A lone tryptophan, set in a strand among helices and loops, marks the site addressed here on the AraC effector-binding domain-containing protein from Hyphomicrobiales. The same surface also offers tyrosines, aliphatic side chains and scattered charges.

The target sequence is: MSDFELVSMSPRPYAYVSRSCTLPQISGAMAASFEALSEALSKARVLPAGPPLAHYREIGDGKVTFDAGFPISEDQFLALRGSGLGLGATAAGQAIKALHIGAYERLSDTYAAVLDEMRTRGLDATDDMWESYLSPPGTPPNETATEVLWPVRGTA

The starting minibinder, 89 residues long, is: SSEAEEKEYADVLFIAILRLNFMTLHLSKEAQAAYIEEELSKPNSLEELKAALKELKAIVSGYYKEIAKGVGGGVRARRRYDGIPNDDD

Structure prediction before any mutation:
Amino acid sequence: MSDFELVSMSPRPYAYVSRSCTLPQISGAMAASFEALSEALSKARVLPAGPPLAHYREIGDGKVTFDAGFPISEDQFLALRGSGLGLGATAAGQAIKALHIGAYERLSDTYAAVLDEMRTRGLDATDDMWESYLSPPGTPPNETATEVLWPVRGTA
Amino acid sequence: SSEAEEKEYADVLFIAILRLNFMTLHLSKEAQAAYIEEELSKPNSLEELKAALKELKAIVSGYYKEIAKGVGGGVRARRRYDGIPNDDD
């Protein structure tokens, strides 16, 4: 089981491609968003400053908004103005952090455990979720690391 | 023209660097730079560089498809907690 940690997030610049879709469509849409993001970064000659990340938010009626993104430096943020990419900052404030070790298909198990932990601590989950994909291509599933940050409202 | 060929080479080279950078984000900056330099020393022509880039693009595209298999897991978990059916339930 992953350890859970209540952390304070600091905003970091990132470039992204955003989509809204239904849950059954989200896998294909996310892959396409990362492809589009990579192409745009190549055209702008910008190298990511860290691992790929995703941000998603449930918006009702079975729909989700999600960003496929890469962290970037402040200089790169300025250089990408006018590129057509989304430019923003990662969330600030408190979140439960969990490290998922395992296949990406098993992420829902980690999220269920995070919800149990939030209940134990008396924390309210927001509608936002952040993932950072820490393992390179080709990593075996049982060694693949994904960082989950789930922002919370209210503390004891 | 020679200028057009040099620009194409530079463009293809940067795309390859982007992919190699992506594949090595877990390494120190020094190790990453050494890896990228070594890999880019292997092609001896624009044609060989394009072939290498095609292989790198396939690896990265596969990786995006793998990552995408897990996206939405938190929303699905929350819905189950709230007693709201998921579309695969």
């Amino acid at each position: 089981m992953s350890d859970f940690e209540l952390v304070s997030m600091s905003p970091r610049p990132y470039a992204y491609v955003s989509r809204s879709c239904t849950l059954p469509q989200i896998s294909g849409a996310m892959a396409a968003s990362f492809e589009a993001l990579s192409e745009a970064l190549s055209k702008a000659r910008v190298l990511p400053a860290g691992p790929p990340l995703a941000h998603y938010r449930e918006i009702g009626d079975g729909k989700v908004t999600f960003d496929a993104g890469f962290p970037i430096s402040e200089d790169q943020f300025l250089a990408l103005r006018g590129s057509g990419l989304g430019l923003g900052a990662t969330a600030a404030g408190q979140a439960i952090k969990a490290l998922h070790i395992g296949a990406y298909e098993r992420l829902s198990d980690t999220y269920a455990a995070v919800l149990d932990e939030m209940r134990t601590r008396g924390l309210d989950a927001t509608d936002d979720m952040w993932e950072s994909y820490l393992s390179p291509p080709g990593t075996p599933p049982n060694e693949t690391a994904t960082e989950v940050l789930w922002p919370v409202r209210g503390t004891a | 023209s020679s200028e057009a060929e040099e620009k194409e080479y530079a463009d293809v080279l940067f795309i390859a660097i982007l992919r190699l950078n992506f594949m090595t984000l877990h390494l120190s900056k020094e190790a990453q730079a050494a890896y990228i330099e070594e890999e880019l020393s292997k092609p001896n022509s624009l044609e060989e560089l394009k072939a290498a880039l095609k292989e790198l693009k396939a690896i990265v595209s596969g990786y995006y498809k793998e990552i995408a298999k897990g996206v939405g897991g938190g929303v699905r978990a929350r819905r189950r907690y709230d007693g709201i059916p998921n579309d695969d339930d």

All structures and effects below are computed rather than measured, with each outcome drawn from comparing how predicted interfaces rate.

The binder meets the target mainly through helices 1, 3 and 4. Each design in this ranked series is made from the best one so far, the baseline, and compared with it. Replacements always refer to the binder, and they carry forward only when a design becomes the new baseline.

The p.Lys69Ile/p.Arg78Ala design is predicted to bind far worse. In the baseline, Lys69 on helix 3 forms a salt bridge with target Glu105. Arg78 on helix 4 pairs with target Asp127, hydrogen-bonds to the Thr126 backbone and lies against the tryptophan, Trp150. Neither new side chain can supply those polar interactions, which may explain the loss, but the variant has no reliable modelled placement and the blame cannot be divided.

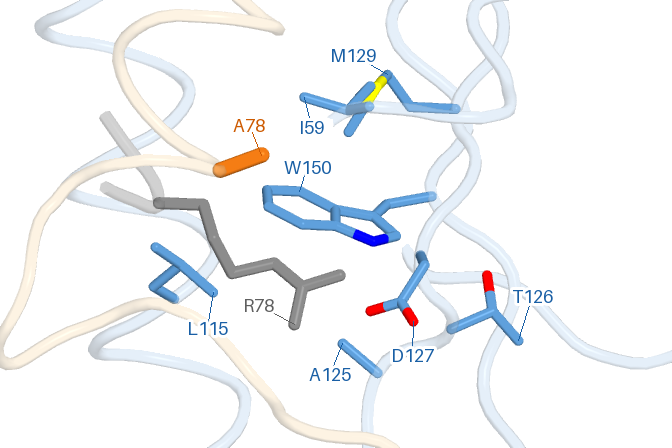
The p.Arg78Ala replacement, old side chain in gray and new in orange, with target residues including Thr126, Asp127 and Trp150 in blue. In every panel, a dashed line is a polar contact in that particular model; a bond that most other predictions lack is treated as absent in the text.

With p.Glu66Asp/p.Ala77Ile, predicted binding is about unchanged. Asp66 still touches target Tyr104 and no longer sits close to the like charge of Glu105. On helix 4, Ile77 reaches target Ser108 and Ala112 as well as Tyr111. These look like local gains, but lost contacts elsewhere, including binder Val75 with target Met129, may offset them.

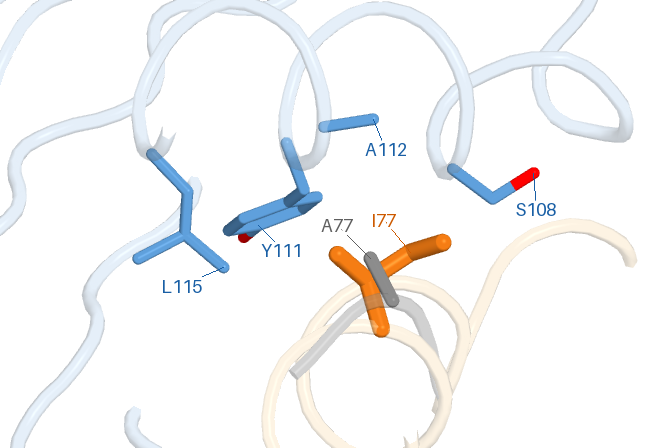
The p.Ala77Ile replacement beside target Ser108, Tyr111, Ala112 and Leu115.

Combining p.Asp11Gly/p.Ile67Asn is predicted to destabilize the complex severely. Asp11 on helix 1 normally pairs with target Arg45, while Ile67 on helix 3 rests against target Tyr104 and Tyr133. Glycine may loosen the helix, and a polar amide probably suits those rings less than isoleucine does. The prediction gives no trustworthy arrangement in which to check either idea.

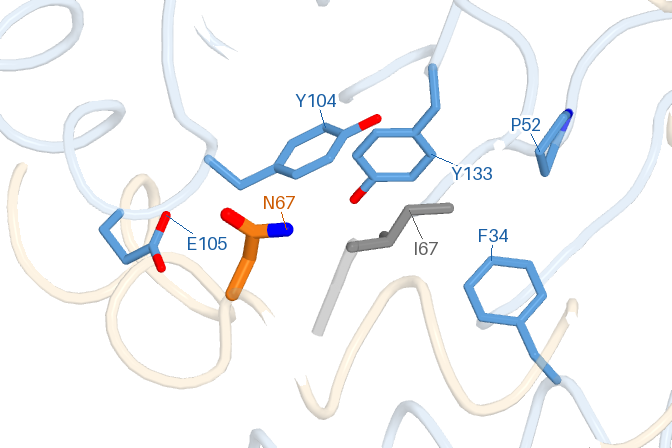
The p.Ile67Asn variant laid onto the earlier pose, near target Phe34, Tyr104 and Tyr133.

For p.Tyr64Leu/p.Lys69Glu, the complex is predicted to be about as stable as before. Leu64 keeps contact with target Phe34 and adds Pro52, but lacks the tyrosine's hydrogen bond to target Ser38. Glu69 gives up the salt bridge to target Glu105, and its backbone bonds to target Ser27. Tolerance of this charge reversal suggests that Arg78 is the costlier loss in the first design.

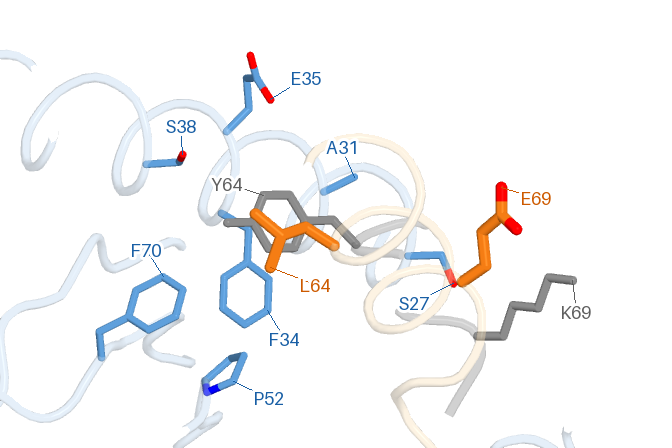
The p.Tyr64Leu/p.Lys69Glu replacements with target Ser27, Phe34, Ser38 and Pro52.

The p.Phe14Trp/p.Phe22Ile design is predicted to bind far better and becomes the baseline. Both positions lie on helix 1. Trp14 retains target Ser42, Arg45 and Leu47 but loses Val46. Ile22 keeps target Phe70 while releasing Pro52 and Pro137, and binder Leu25 now reaches target Pro48, Pro51 and Phe70. A smaller residue at 22 may let the adjoining loop settle closer, though this pair cannot show which replacement is responsible.

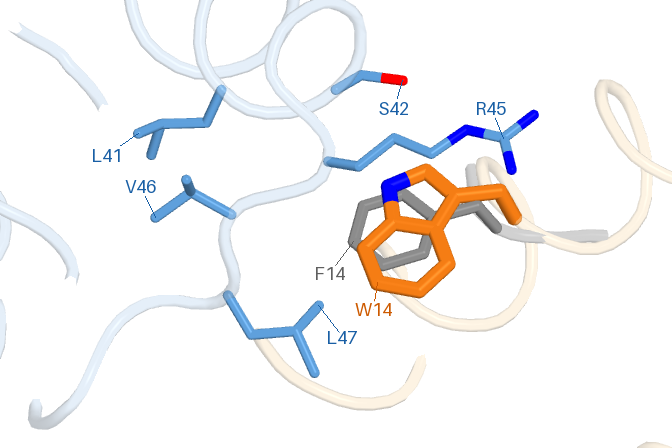
The p.Phe14Trp replacement among target Ser42, Arg45, Val46 and Leu47.

Introducing p.Asp11Gln/p.Ser61Asn makes little difference to predicted binding. Neutral Gln11 loses the salt bridge to target Arg45, and Asn61 leans on target Glu35 where serine makes a hydrogen bond. Binder Arg19 meanwhile pairs with target Glu39, which may compensate.

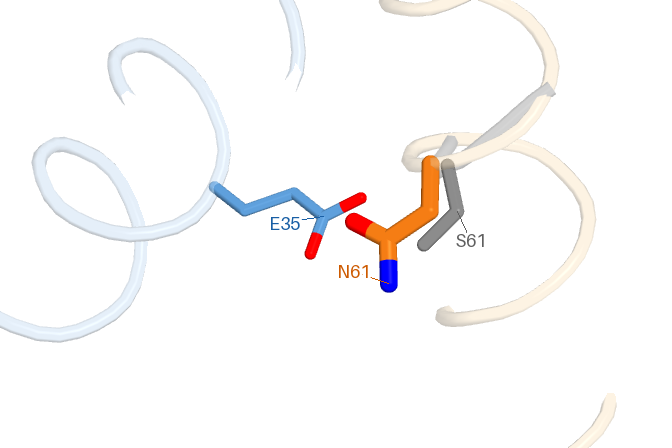
The p.Ser61Asn replacement next to target Glu35.

The pair p.Gly70Tyr/p.Gly73Pro is predicted to neither stabilize nor destabilize the complex appreciably. Both glycines only graze the target. Tyr70 bonds to the backbone of target Gly102 and touches Ala103, Tyr104, Leu107 and Thr144, while Pro73 meets target Leu107 and Ser108. However, binder Gly74 and Arg76 lose their hydrogen bonds to target Tyr56 and Leu23, so filling this space may disturb the start of helix 4.

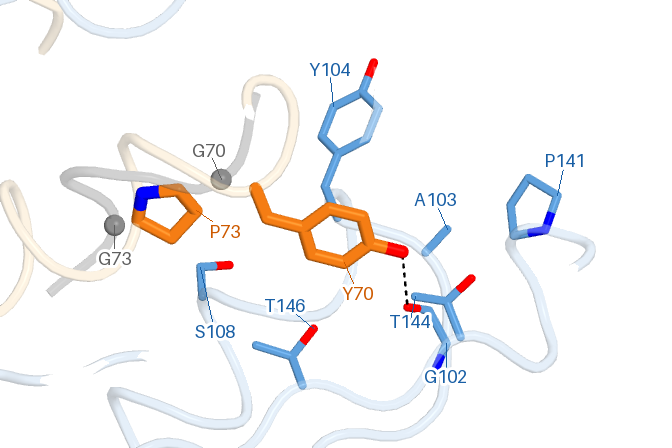
The p.Gly70Tyr/p.Gly73Pro replacements with target Gly102, Tyr104, Ser108 and Thr144.

With p.Tyr64Gln/p.Arg78Pro, the binder is predicted to bind much worse. Gln64 keeps target Phe34 but loses Glu35, Ser38 and Phe70. Pro78 forfeits the bonds to target Thr126 and Asp127 and hardly reaches Trp150, and proline also tends to break helices. This is another large loss involving Arg78, although the polar residue at 64 may share the blame.

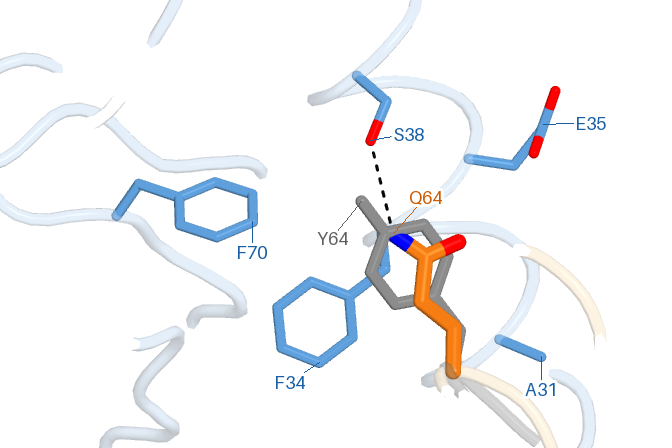
The p.Tyr64Gln replacement facing target Phe34, Glu35, Ser38 and Phe70.

The p.Leu25Val/p.Tyr81Arg design is predicted to bind about as well as the baseline. In the loop after helix 1, the shorter Val25 holds target Gly50 and Pro51 but loses Pro48 and Phe70. Arg81 stays on target Leu115 without the hydrogen bond to Arg119. The wider reach of binder Leu25 therefore seems dispensable, which weakens it as an explanation for the earlier gain.

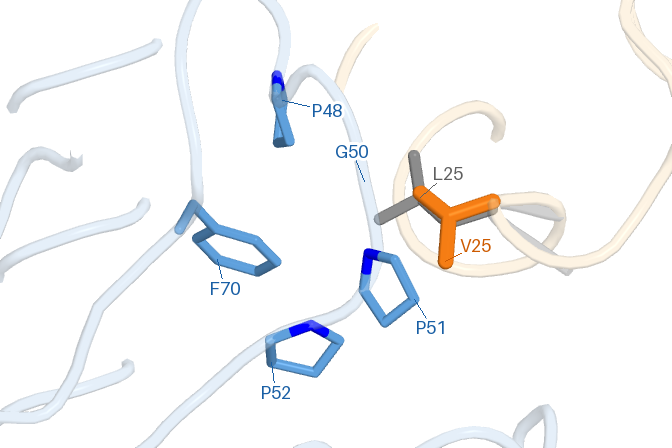
The p.Leu25Val replacement near target Pro48, Gly50, Pro51 and Phe70.

After p.Arg79Lys/p.Asp87Ala, predicted stability stays roughly level. Lys79 keeps the positive charge but scarcely reaches target Glu58, the arginine's salt-bridge partner. In the binder's tail, Ala87 touches target Pro24 just as aspartate does. Neither that bridge nor the tail's charge at 87 appears essential.

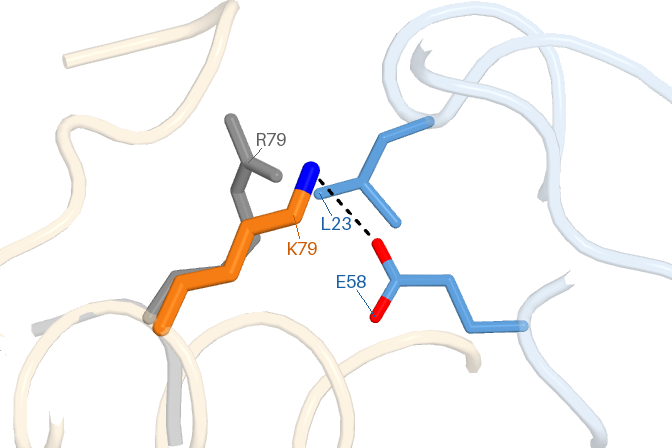
The p.Arg79Lys replacement with target Leu23 and Glu58.

Making p.Asp11Glu/p.Arg80His has no clear effect on predicted binding. The longer Glu11 fails to keep the salt bridge to target Arg45, a reminder that conserving charge need not conserve geometry. Arg80 only brushes target Ser108 and His80 has no consistent partner, so little seems to be at stake there.

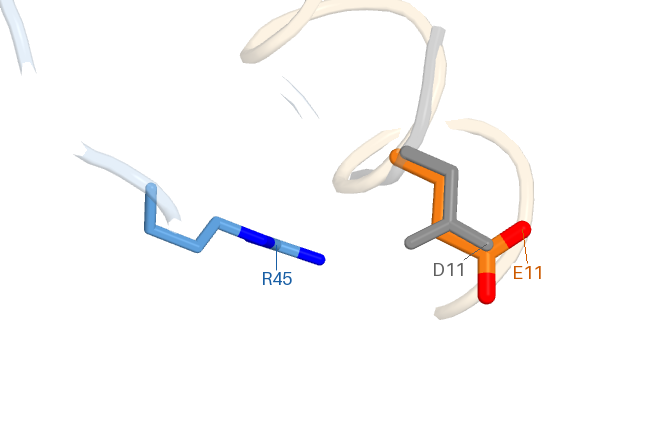
The p.Asp11Glu replacement beside target Arg45.

The pair p.Trp14Phe/p.Ile15Ala is predicted to stabilize the complex, and both replacements join Ile22 in the baseline. The restored Phe14 regains target Val46, while position 15 only skims target Ser42 with either side chain. Binder Leu18 adds target Ser38 and Leu41, and binder Arg19 pairs with target Glu39. Less bulk may let helix 1 seat better, but these same gains appear in neutral designs, so they do not fully explain the result.

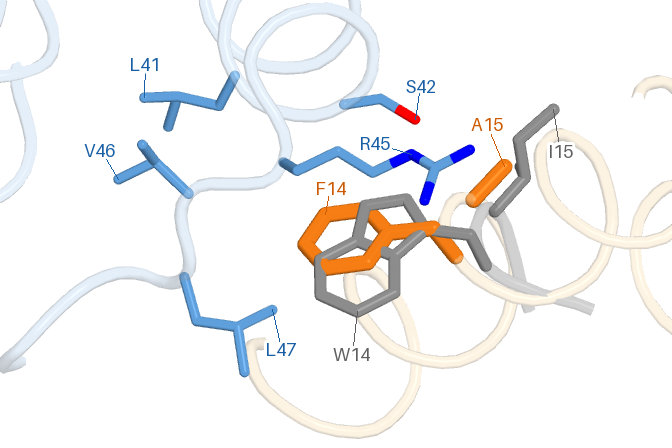
The p.Trp14Phe/p.Ile15Ala replacements against target Leu41, Ser42, Arg45, Val46 and Leu47.

The p.Ile22Phe/p.Ala68Leu design is predicted to bind worse and is set aside. Phe22 adds target Pro52 to its Phe70 contact, while binder Tyr63 loses that proline and binder Tyr64 loses that phenylalanine. The larger ring may be displacing its own neighbors. Leu68 touches the same target residues as alanine, Ser27, Met30 and Ala31, but its extra bulk could also contribute.

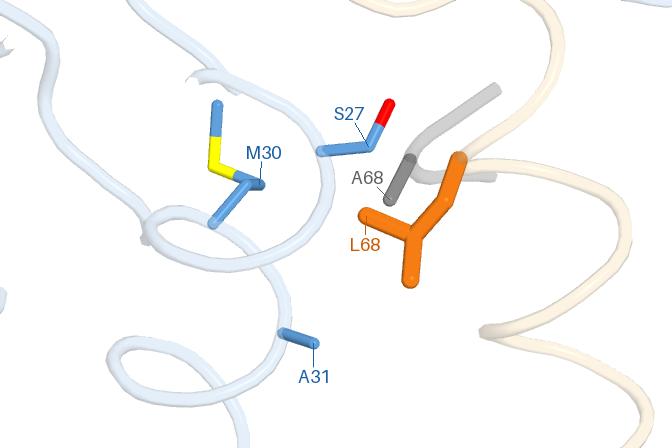
The p.Ala68Leu replacement beside target Ser27, Met30 and Ala31.

With p.Lys69Leu/p.Asp87Leu, predicted affinity hardly moves. In this baseline Lys69 rests against target Glu105 without a salt bridge, and leucine can do the same. Leu87 has no lasting hold on target Pro24, again suggesting that this tail position contributes little.

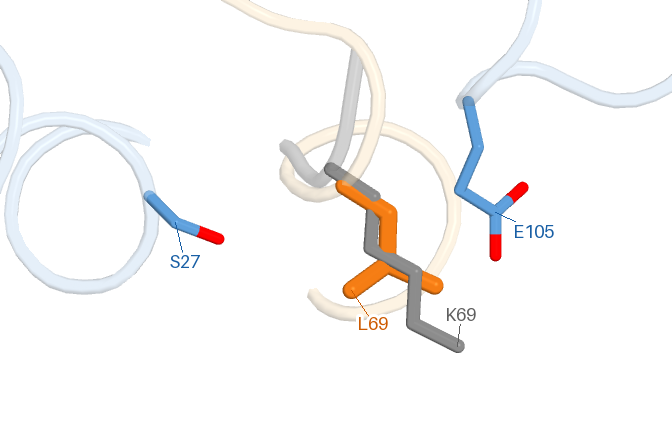
The p.Lys69Leu replacement with target Ser27 and Glu105.

Combining p.Phe14Asp/p.Arg79His leaves predicted stability much the same. Asp14 abandons the ring's contacts with target Ser42, Val46 and Leu47, but takes over the salt bridge to target Arg45 from binder Asp11. His79 hydrogen-bonds to target Glu58 in place of a salt bridge. These substitute polar interactions may be why so drastic a change in chemistry is tolerated.

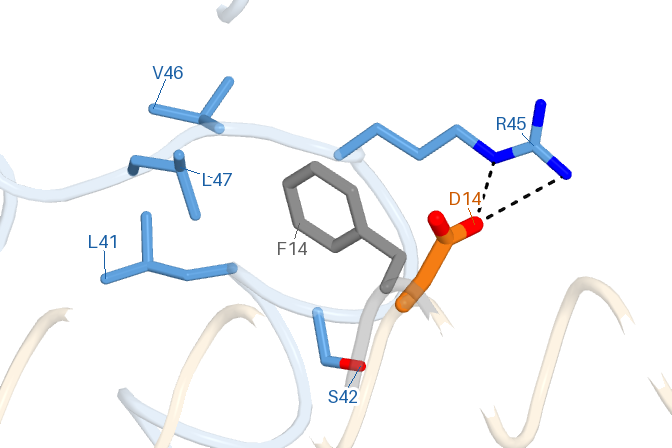
The p.Phe14Asp replacement near target Ser42, Arg45, Val46 and Leu47.

The p.Gly70Lys/p.Val75Ile design is predicted to bind on a par with the baseline. Lys70 extends along target Tyr104 and Tyr133 and bonds to Thr144, Thr146 and the Gly102 backbone, but binder Glu66 and Ile67 lose target Tyr104. Ile75 keeps target Leu23, Tyr56 and Val64 while losing Glu58 and Met129. As with tyrosine at 70, new contacts seem to come at the expense of old ones.

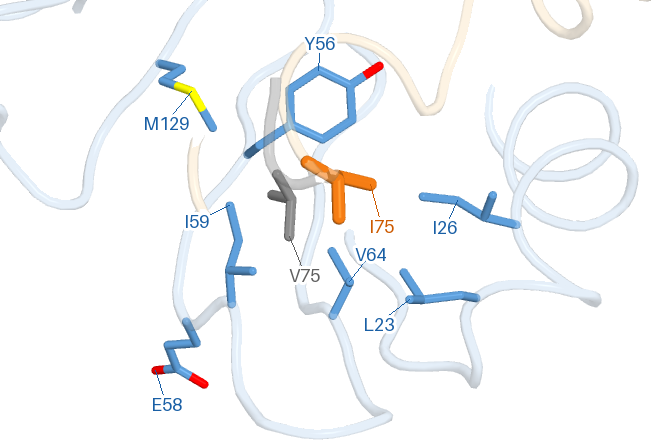
The p.Val75Ile replacement among target Leu23, Tyr56, Val64 and Met129.

For p.Phe14Trp/p.Arg76Lys, predicted binding is essentially unaltered. Trp14 touches target Arg45 and Leu47 but loses Ser42 and Val46, and Lys76 lacks the arginine's hydrogen bond to the backbone of target Leu23. Tryptophan shows no evident advantage here, which points indirectly to Ile22 and Ala15 as the useful halves of their respective pairs.

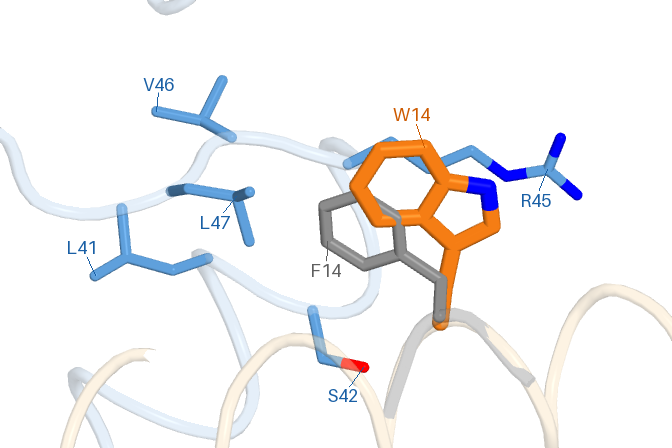
The p.Phe14Trp replacement with target Leu41, Ser42, Arg45, Val46 and Leu47.

Introducing p.Gly73Ala/p.Tyr81Arg is predicted to leave the complex about equally stable. The added methyl of Ala73 meets target Leu107, Ser108 and Tyr111. Arg81 loses the tyrosine's hydrogen bonds to target Asp116 and Arg119 and only grazes Leu115. The gain and loss may cancel, or both may be minor.

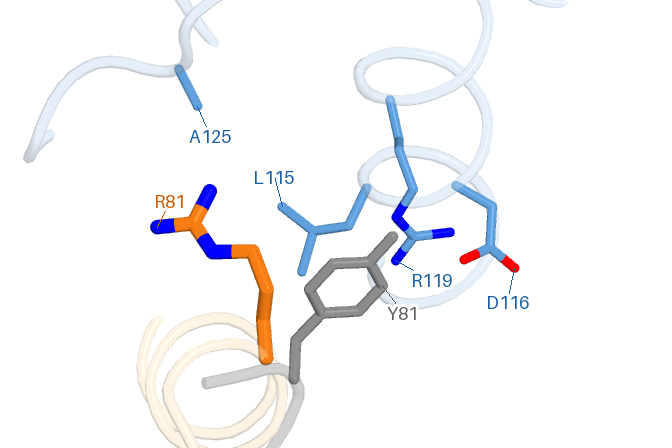
The p.Tyr81Arg replacement near target Leu115, Asp116, Arg119 and Ala125.

The best design overall is the baseline established by p.Trp14Phe/p.Ile15Ala. Because position 14 returns to phenylalanine, it differs from the start only by p.Ile15Ala/p.Phe22Ile, and it is predicted to bind far better, with a confidently modelled interface.

Its sequence is: SSEAEEKEYADVLFAAILRLNIMTLHLSKEAQAAYIEEELSKPNSLEELKAALKELKAIVSGYYKEIAKGVGGGVRARRRYDGIPNDDD

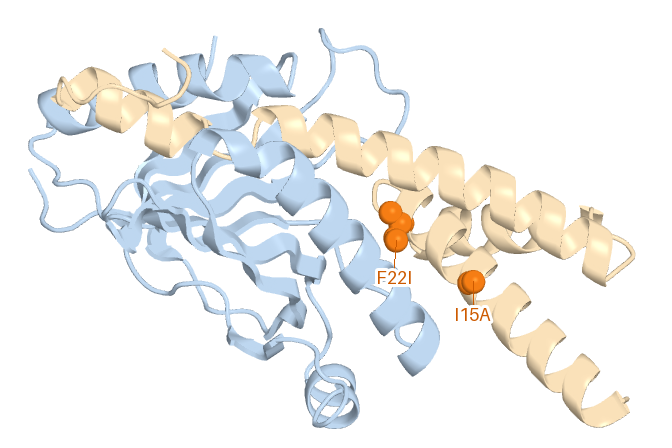
The whole final complex, with the target in pale blue, the binder in pale orange and the side chains that differ from the start as orange spheres.

For this target, the predictions favor modest bulk on binder helix 1, with alanine at 15 together with isoleucine at 22, the latter against target Phe70. Binder Leu18 covers the patch around target Leu41 and Leu47. On helix 3, they favor a hydrophobic residue at 64, tyrosine or leucine, against target Phe34, and isoleucine at 67 beside target Tyr104 and Tyr133. On helix 4, they favor a branched aliphatic residue at 75 against target Leu23, Tyr56 and Val64, and especially arginine at 78, which combines charge pairing with target Asp127, a bond to the Thr126 backbone and contact with Trp150.

Binder positions 14, 69, 79 and 87 tolerate varied chemistry, and enlarging 70, 73 or 77 brings no net predicted benefit. The changes to avoid are those found in the designs predicted to bind worse: removing Arg78, pairing glycine at 11 with a polar residue at 67, enlarging 22 and 68 together, and possibly placing glutamine at 64. Since the replacements all come in pairs, each single-position preference remains an inference.